# Varying a minibinder against Acetobacter ApaG

The target is the Acetobacter protein ApaG, or possibly one domain of it: MPDWPDSPPMSPDHDDALSELFASAPMYEAVTGDMRVCVQVFWLPEQSEPDEDVYCWVYRIRIENGGTAPIQLKERTWQITDGAGRTEYVHGEGVVGEQPVIRPQNGFDYTSGVSLTTAGGFMRGSYQMSNVNSGKRFDIAIPAFSLDSPFQFRQIH

The starting minibinder has 63 residues: QPVRASVQITIIPAPGDDDDLRDPRRRKYLIIIEFKFAPGDPASFAQILELFKELFALARALR

Co-folded model of the target and the binder:
Amino acid sequence: MPDWPDSPPMSPDHDDALSELFASAPMYEAVTGDMRVCVQVFWLPEQSEPDEDVYCWVYRIRIENGGTAPIQLKERTWQITDGAGRTEYVHGEGVVGEQPVIRPQNGFDYTSGVSLTTAGGFMRGSYQMSNVNSGKRFDIAIPAFSLDSPFQFRQIH
Amino acid sequence: QPVRASVQITIIPAPGDDDDLRDPRRRKYLIIIEFKFAPGDPASFAQILELFKELFALARALR
Repeated sequence: MPDWPDSPPMSPDHDDALSELFASAPMYEAVTGDMRVCVQVFWLPEQSEPDEDVYCWVYRIRIENGGTAPIQLKERTWQITDGAGRTEYVHGEGVVGEQPVIRPQNGFDYTSGVSLTTAGGFMRGSYQMSNVNSGKRFDIAIPAFSLDSPFQFRQIH
Repeated sequence: QPVRASVQITIIPAPGDDDDLRDPRRRKYLIIIEFKFAPGDPASFAQILELFKELFALARALR
């Protein structure tokens, strides 16, 4: 199981709701060499509008460097497939406006959101990385993960 | 202390049926939002979820 960074203390008003959310949210992992990518996915009912074909999720990602050299994330590549089988590709420099250098035995985490026009789908991808010491470039896998919602089981309303 | 965050939004038009294409309010979009609080800032996942409510609303208003 990946270790997520410690969160600030949760308020007592939110403990049960957040615990239930974390317990029910699926987690995914892929290992490429000494790098590990972990994803946890959360369905967002409040941001979703099924009557408008708007379905939203948040996913959090942690990238861990189990090797001995600092590794820089240079680019990210995503494949996003909706419930109708349509696939979109996203490629760009960095994540969240950064090209972080991940030190040995350390990690980098960020949160992302996605909306689809279907009640379900999935994502997969890769990060384009560089060994800071040698300049060697390499890809690491982002695990394929499902975007699931309660509306996937329903016929058209 | 003010909350600092890095945000990147990607909006990709999704093909729709003919009715969706004729009504700009019914056009469909794939939206990707990437977000990170600055190091050392206090943040809870509840705060992150609340921010995403506003970010999705903003992204939809942009087209």

The site centers on the target strand T111 to S115, which pairs with the binder's second strand through backbone hydrogen bonds. On one side, binder strand residues meet target I80, V90 and V96. On the other, the binder's second helix covers target F42, C56 and V58. Charged target residues, including E46, D53, R76 and D109, ring the site.

All structures and binding effects here are computed, so they are plausible estimates rather than measurements. Each step makes one mutation in the template, the best design so far, and is compared with it.

## The binder's strands

Q: What does I32L do in the binder's second strand?

A: Predicted binding is essentially unchanged, and the template stays. Isoleucine touches target I80 and V90, whereas leucine touches V90 and V114. Rearranging an aliphatic side chain of the same size seems to trade one contact for another.

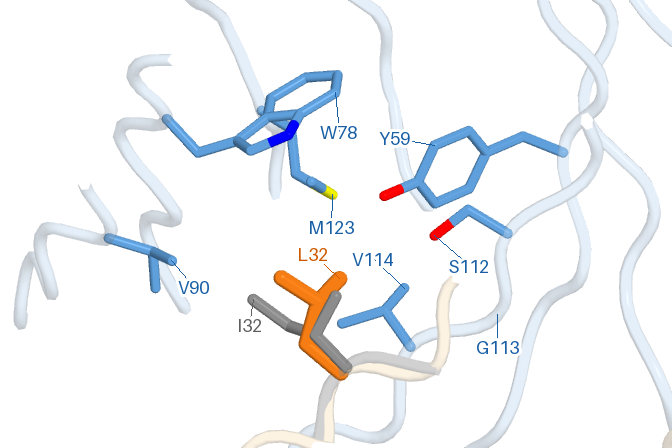
I32L near target V90 and V114, with the old side chain gray, the new one orange and target residues blue. Throughout, dashed lines are the polar contacts of just the one model drawn; some don't hold up in repeat predictions, and the text doesn't count them.

Q: How does I32F fare at the same position?

A: It ranks higher and becomes the template. Phenylalanine keeps target I80 and V90 and also reaches W78, suggesting that the larger aromatic ring fills this hydrophobic patch better than either aliphatic residue.

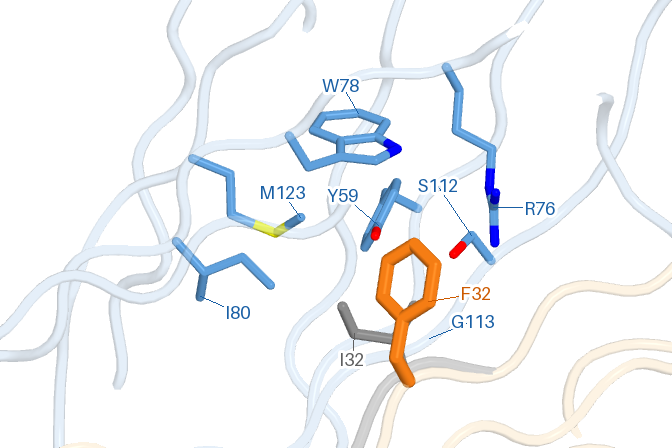
I32F with target Y59, W78 and I80.

Q: What about I11F, in the first strand?

A: The calculation disfavors it. Neither side chain has a steady target contact, so the interface offers no clear explanation. The ring may fit poorly within the binder's own fold.

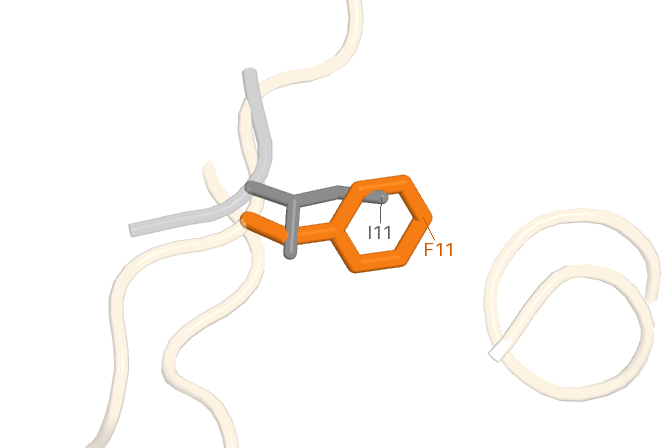
I11F, with no target residue close enough to draw.

## The charged rim

Q: How does K53R, on the second helix, compare?

A: It ranks lower. Arginine keeps the positive charge and the contact with target Q47, but loses lysine's salt bridge to target E46. Helix contacts with target F42 and V58 also disappear, so side-chain shape apparently matters alongside charge.

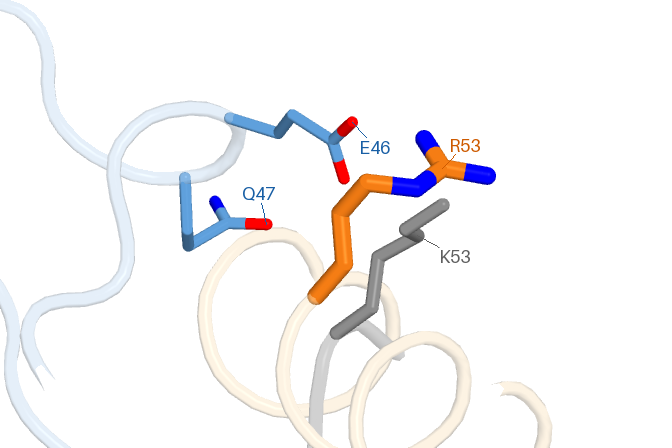
K53R beside target E46 and Q47.

Q: What follows from K36E, in the second strand?

A: Predicted binding is reduced. Glutamate still lies against target V96, F108 and Y110, but the salt bridge to target D109 and the hydrogen bond to its backbone are gone. The new negative charge also sits near target E98, which probably repels it.

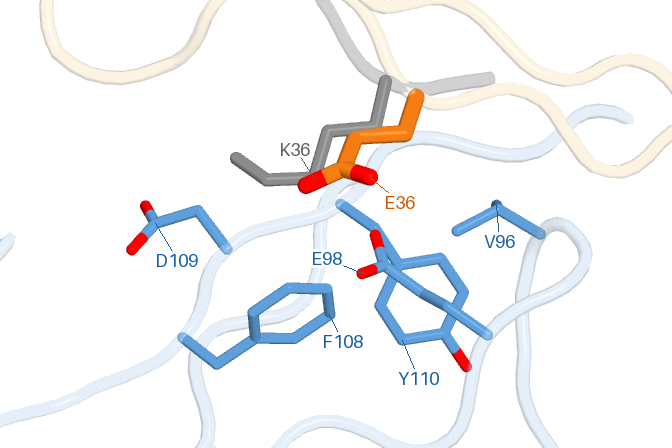
K36E among target V96, E98 and D109.

## The paired strand and a nearby loop

Q: What is the effect of I33Q, midway along the second strand?

A: It ranks far lower. Isoleucine makes backbone hydrogen bonds to target S112 and G113, while the mutant cannot be placed reliably on the target. Glutamine has the same backbone groups, so a hydrophobic side chain may be needed to hold the strand in position.

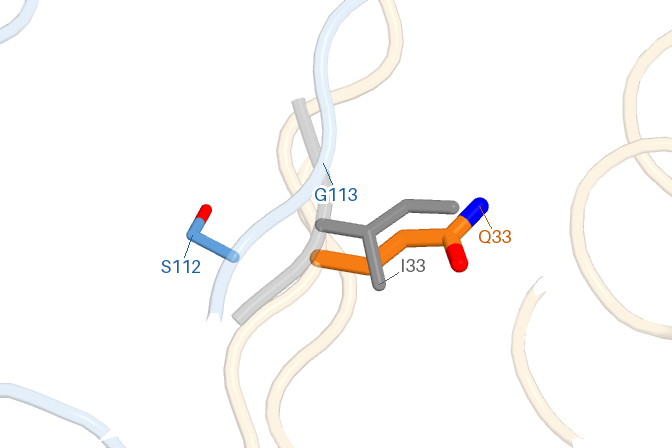
I33Q next to target S112 and G113.

Q: And I33E at that position?

A: It is strongly disfavored, again with no dependable bound structure in which to inspect the pairing with target S112 and G113. A plausible cause is the cost of burying a charge where isoleucine sat.

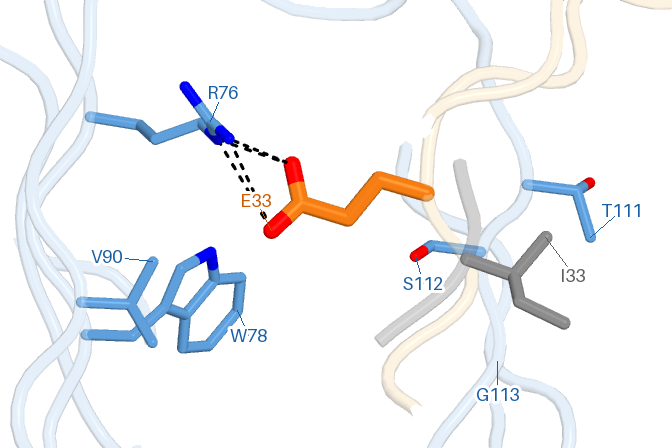
I33E with target T111, S112 and G113.

Q: What does A14L do in the loop after the first strand?

A: It is computed to be favorable and joins I32F in the template. Alanine has no steady partner, whereas leucine rests against target E88, presumably along its nonpolar stem. That gain appears to outweigh the contacts lost between binder P15 and target R86 and E88, and between binder R60 and target V54.

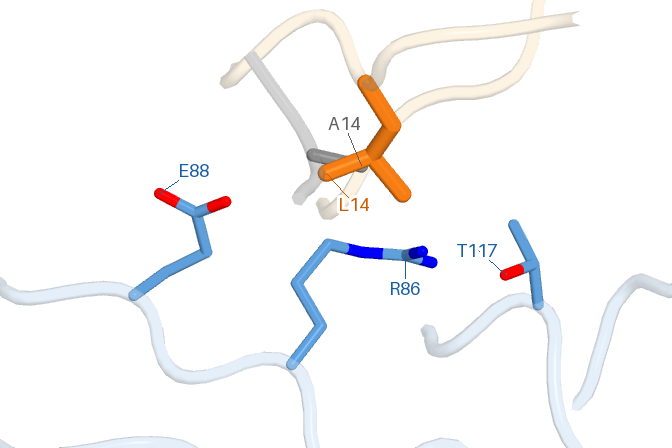
A14L near target R86, E88 and T117.

## The helix face

Q: Where does F45Q, on the second helix, rank?

A: It ranks far below the template. Phenylalanine nestles among target D6, F22, F42, V58 and R60, while glutamine touches only target L21. Binder I48 and L49 also lose their contacts with target T111 and V58, suggesting that the ring anchors this stretch of helix on a largely hydrophobic surface.

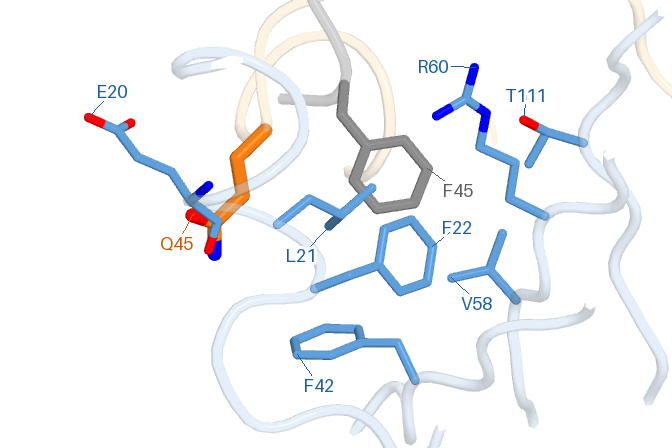
F45Q with target L21, F22, F42 and V58.

## The margins of the interface

Q: Does Q8N, in the first strand, alter predicted binding?

A: It stays about the same, and the template keeps Q8. Glutamine only grazes target R76, V96 and G97, and the shorter asparagine just brushes R76, so there seems to be little to lose.

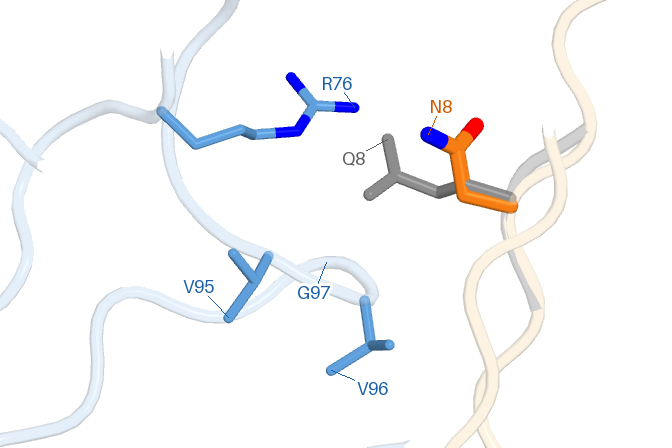
Q8N near target R76, V96 and G97.

Q: What happens with Y29A, early in the second strand?

A: The ranking hardly moves, and the mutation is not kept. Both residues make only glancing contact with target S115 and T117, so this ring appears to contribute little to the interface.

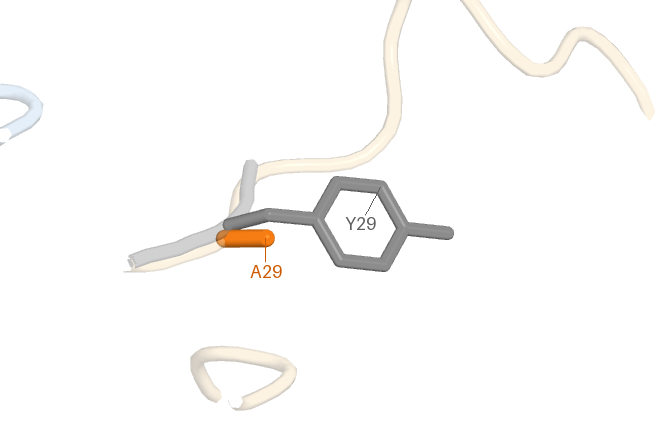
Y29A, with no target residue near enough to show.

Q: How does F37E, at the other end of that strand, turn out?

A: The calculation favors it, and it enters the template alongside I32F/A14L. Phenylalanine has no steady target contact, and glutamate lands near the like charge of target D109, normally a drawback. Binder K36 does gain packing against D109, but the contacts do not fully explain the improvement.

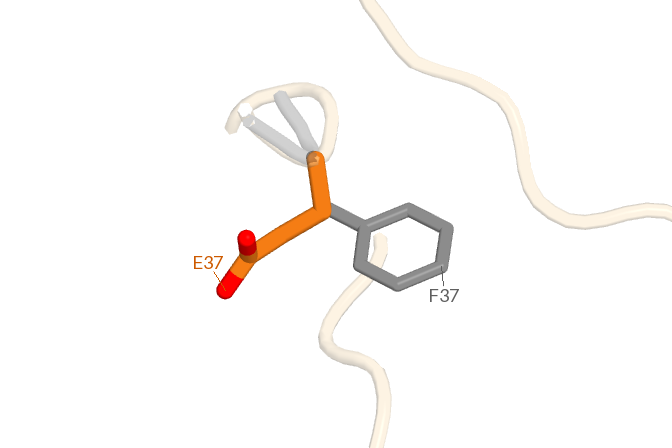
F37E, with no target residue within drawing distance.

Q: What about D41P, in the loop before the second helix?

A: It is computed to be roughly neutral, so the template stands. Neither residue has a steady target partner. Binder E37 is no longer close to target D109, while binder K36 and K53 lose some packing, and these shifts may offset each other.

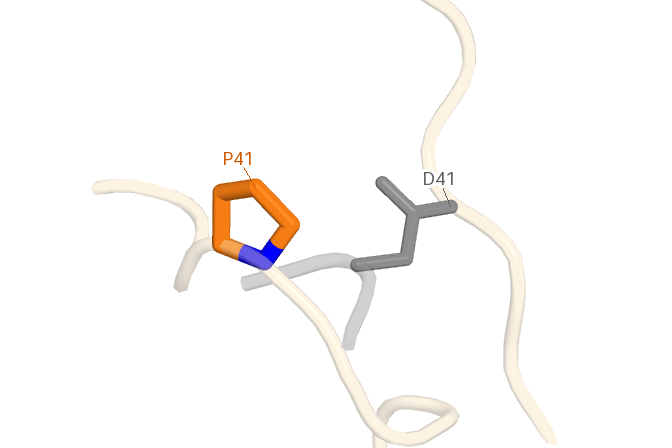
D41P, with the old binder laid onto the new pose and no target residue close enough to draw.

## Along the paired strand

Q: How does L30T, in the second strand, compare?

A: It ranks about level with the template, which retains leucine. Leucine touches target I80, E88, V114 and L116, and the smaller threonine keeps only I80. Binder L14 gains a contact with target T117, which might compensate.

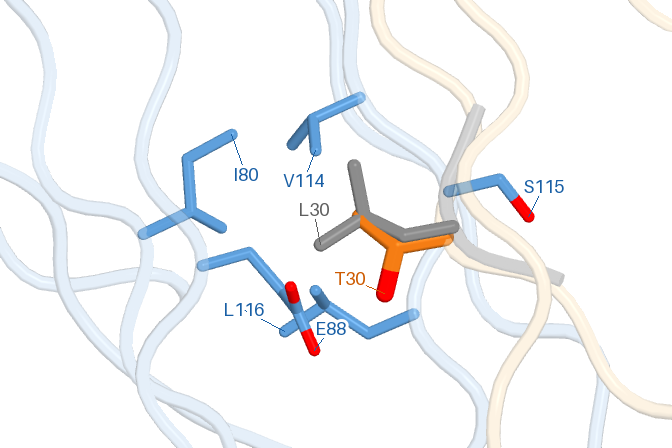
L30T among target I80, E88, V114 and L116.

Q: What does I33H do in the middle of that strand?

A: Predicted binding is greatly reduced. Where isoleucine pairs with target S112 and G113, histidine yields no trustworthy bound arrangement. Together with glutamine and glutamate, this suggests that the position needs isoleucine's hydrophobicity, its strand-favoring branched shape, or both.

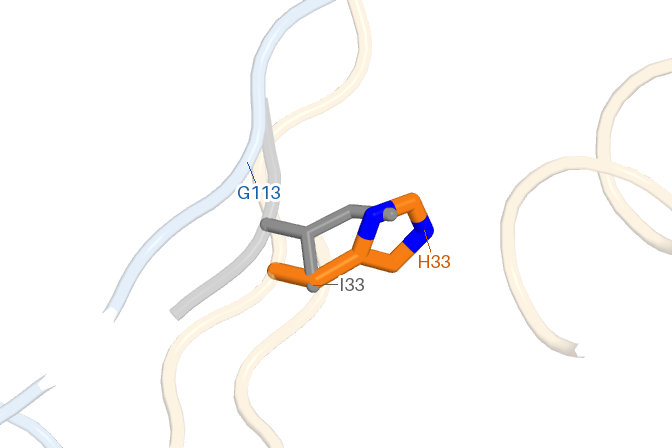
I33H beside target G113.

Q: And K36N, farther along the strand?

A: It is computed to be unfavorable. Asparagine touches target V96 and F108 and hydrogen-bonds to target E98, but gives up target Y110 and D109. Both replacements for K36 lose their bonds to D109, which points to the value of a long, positive side chain here.

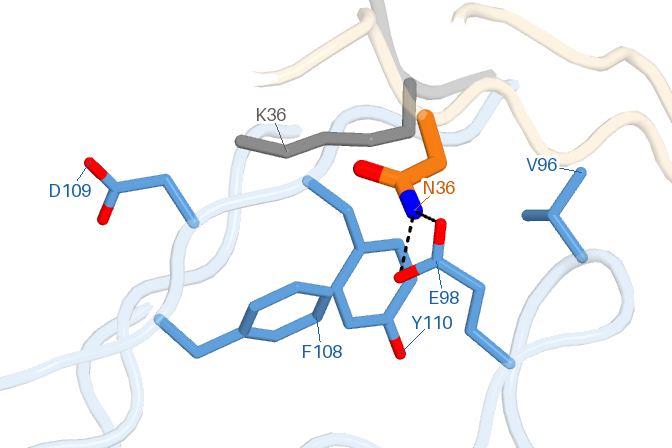
K36N with target E98, F108 and D109.

## The whole interface

The best design is I32F/A14L/F37E, which ranks far higher than the start and has a confidently predicted interface: QPVRASVQITIIPLPGDDDDLRDPRRRKYLIFIEFKEAPGDPASFAQILELFKELFALARALR

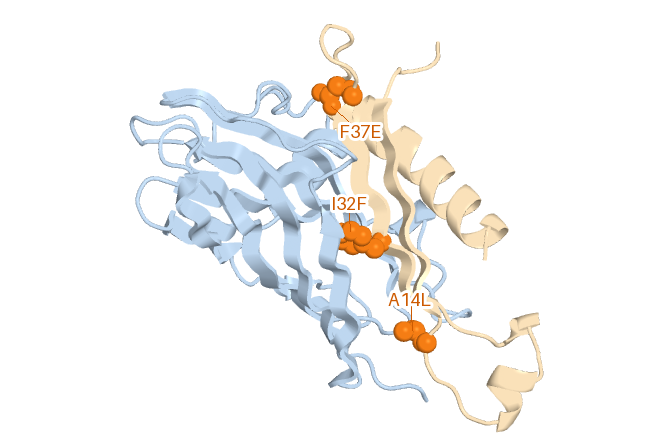
The final complex, with the target pale blue, the binder pale orange and the I32F/A14L/F37E side chains as orange spheres.

The predictions favor a binder strand whose residues 31, 33 and 35 pair with target S115, G113 and T111, flanked by hydrophobic side chains. Binder position 32 does best with an aromatic ring against target W78, I80 and V90, and position 45 with one against target F22, F42 and V58. Binder F52 and F56 extend the helix's contact face, though neither is varied here.

At the rim, the calculation prefers lysines at binder positions 36 and 53, facing target D109 and E46. It also favors leucine at binder position 14 and, for less clear reasons, glutamate at 37. Binder positions 8, 29, 30 and 41 tolerate the one substitution tried at each. The binder changes to avoid, by these predictions, are polar residues at 33 or 45 above all, followed by replacing K36 or K53 and putting phenylalanine at 11.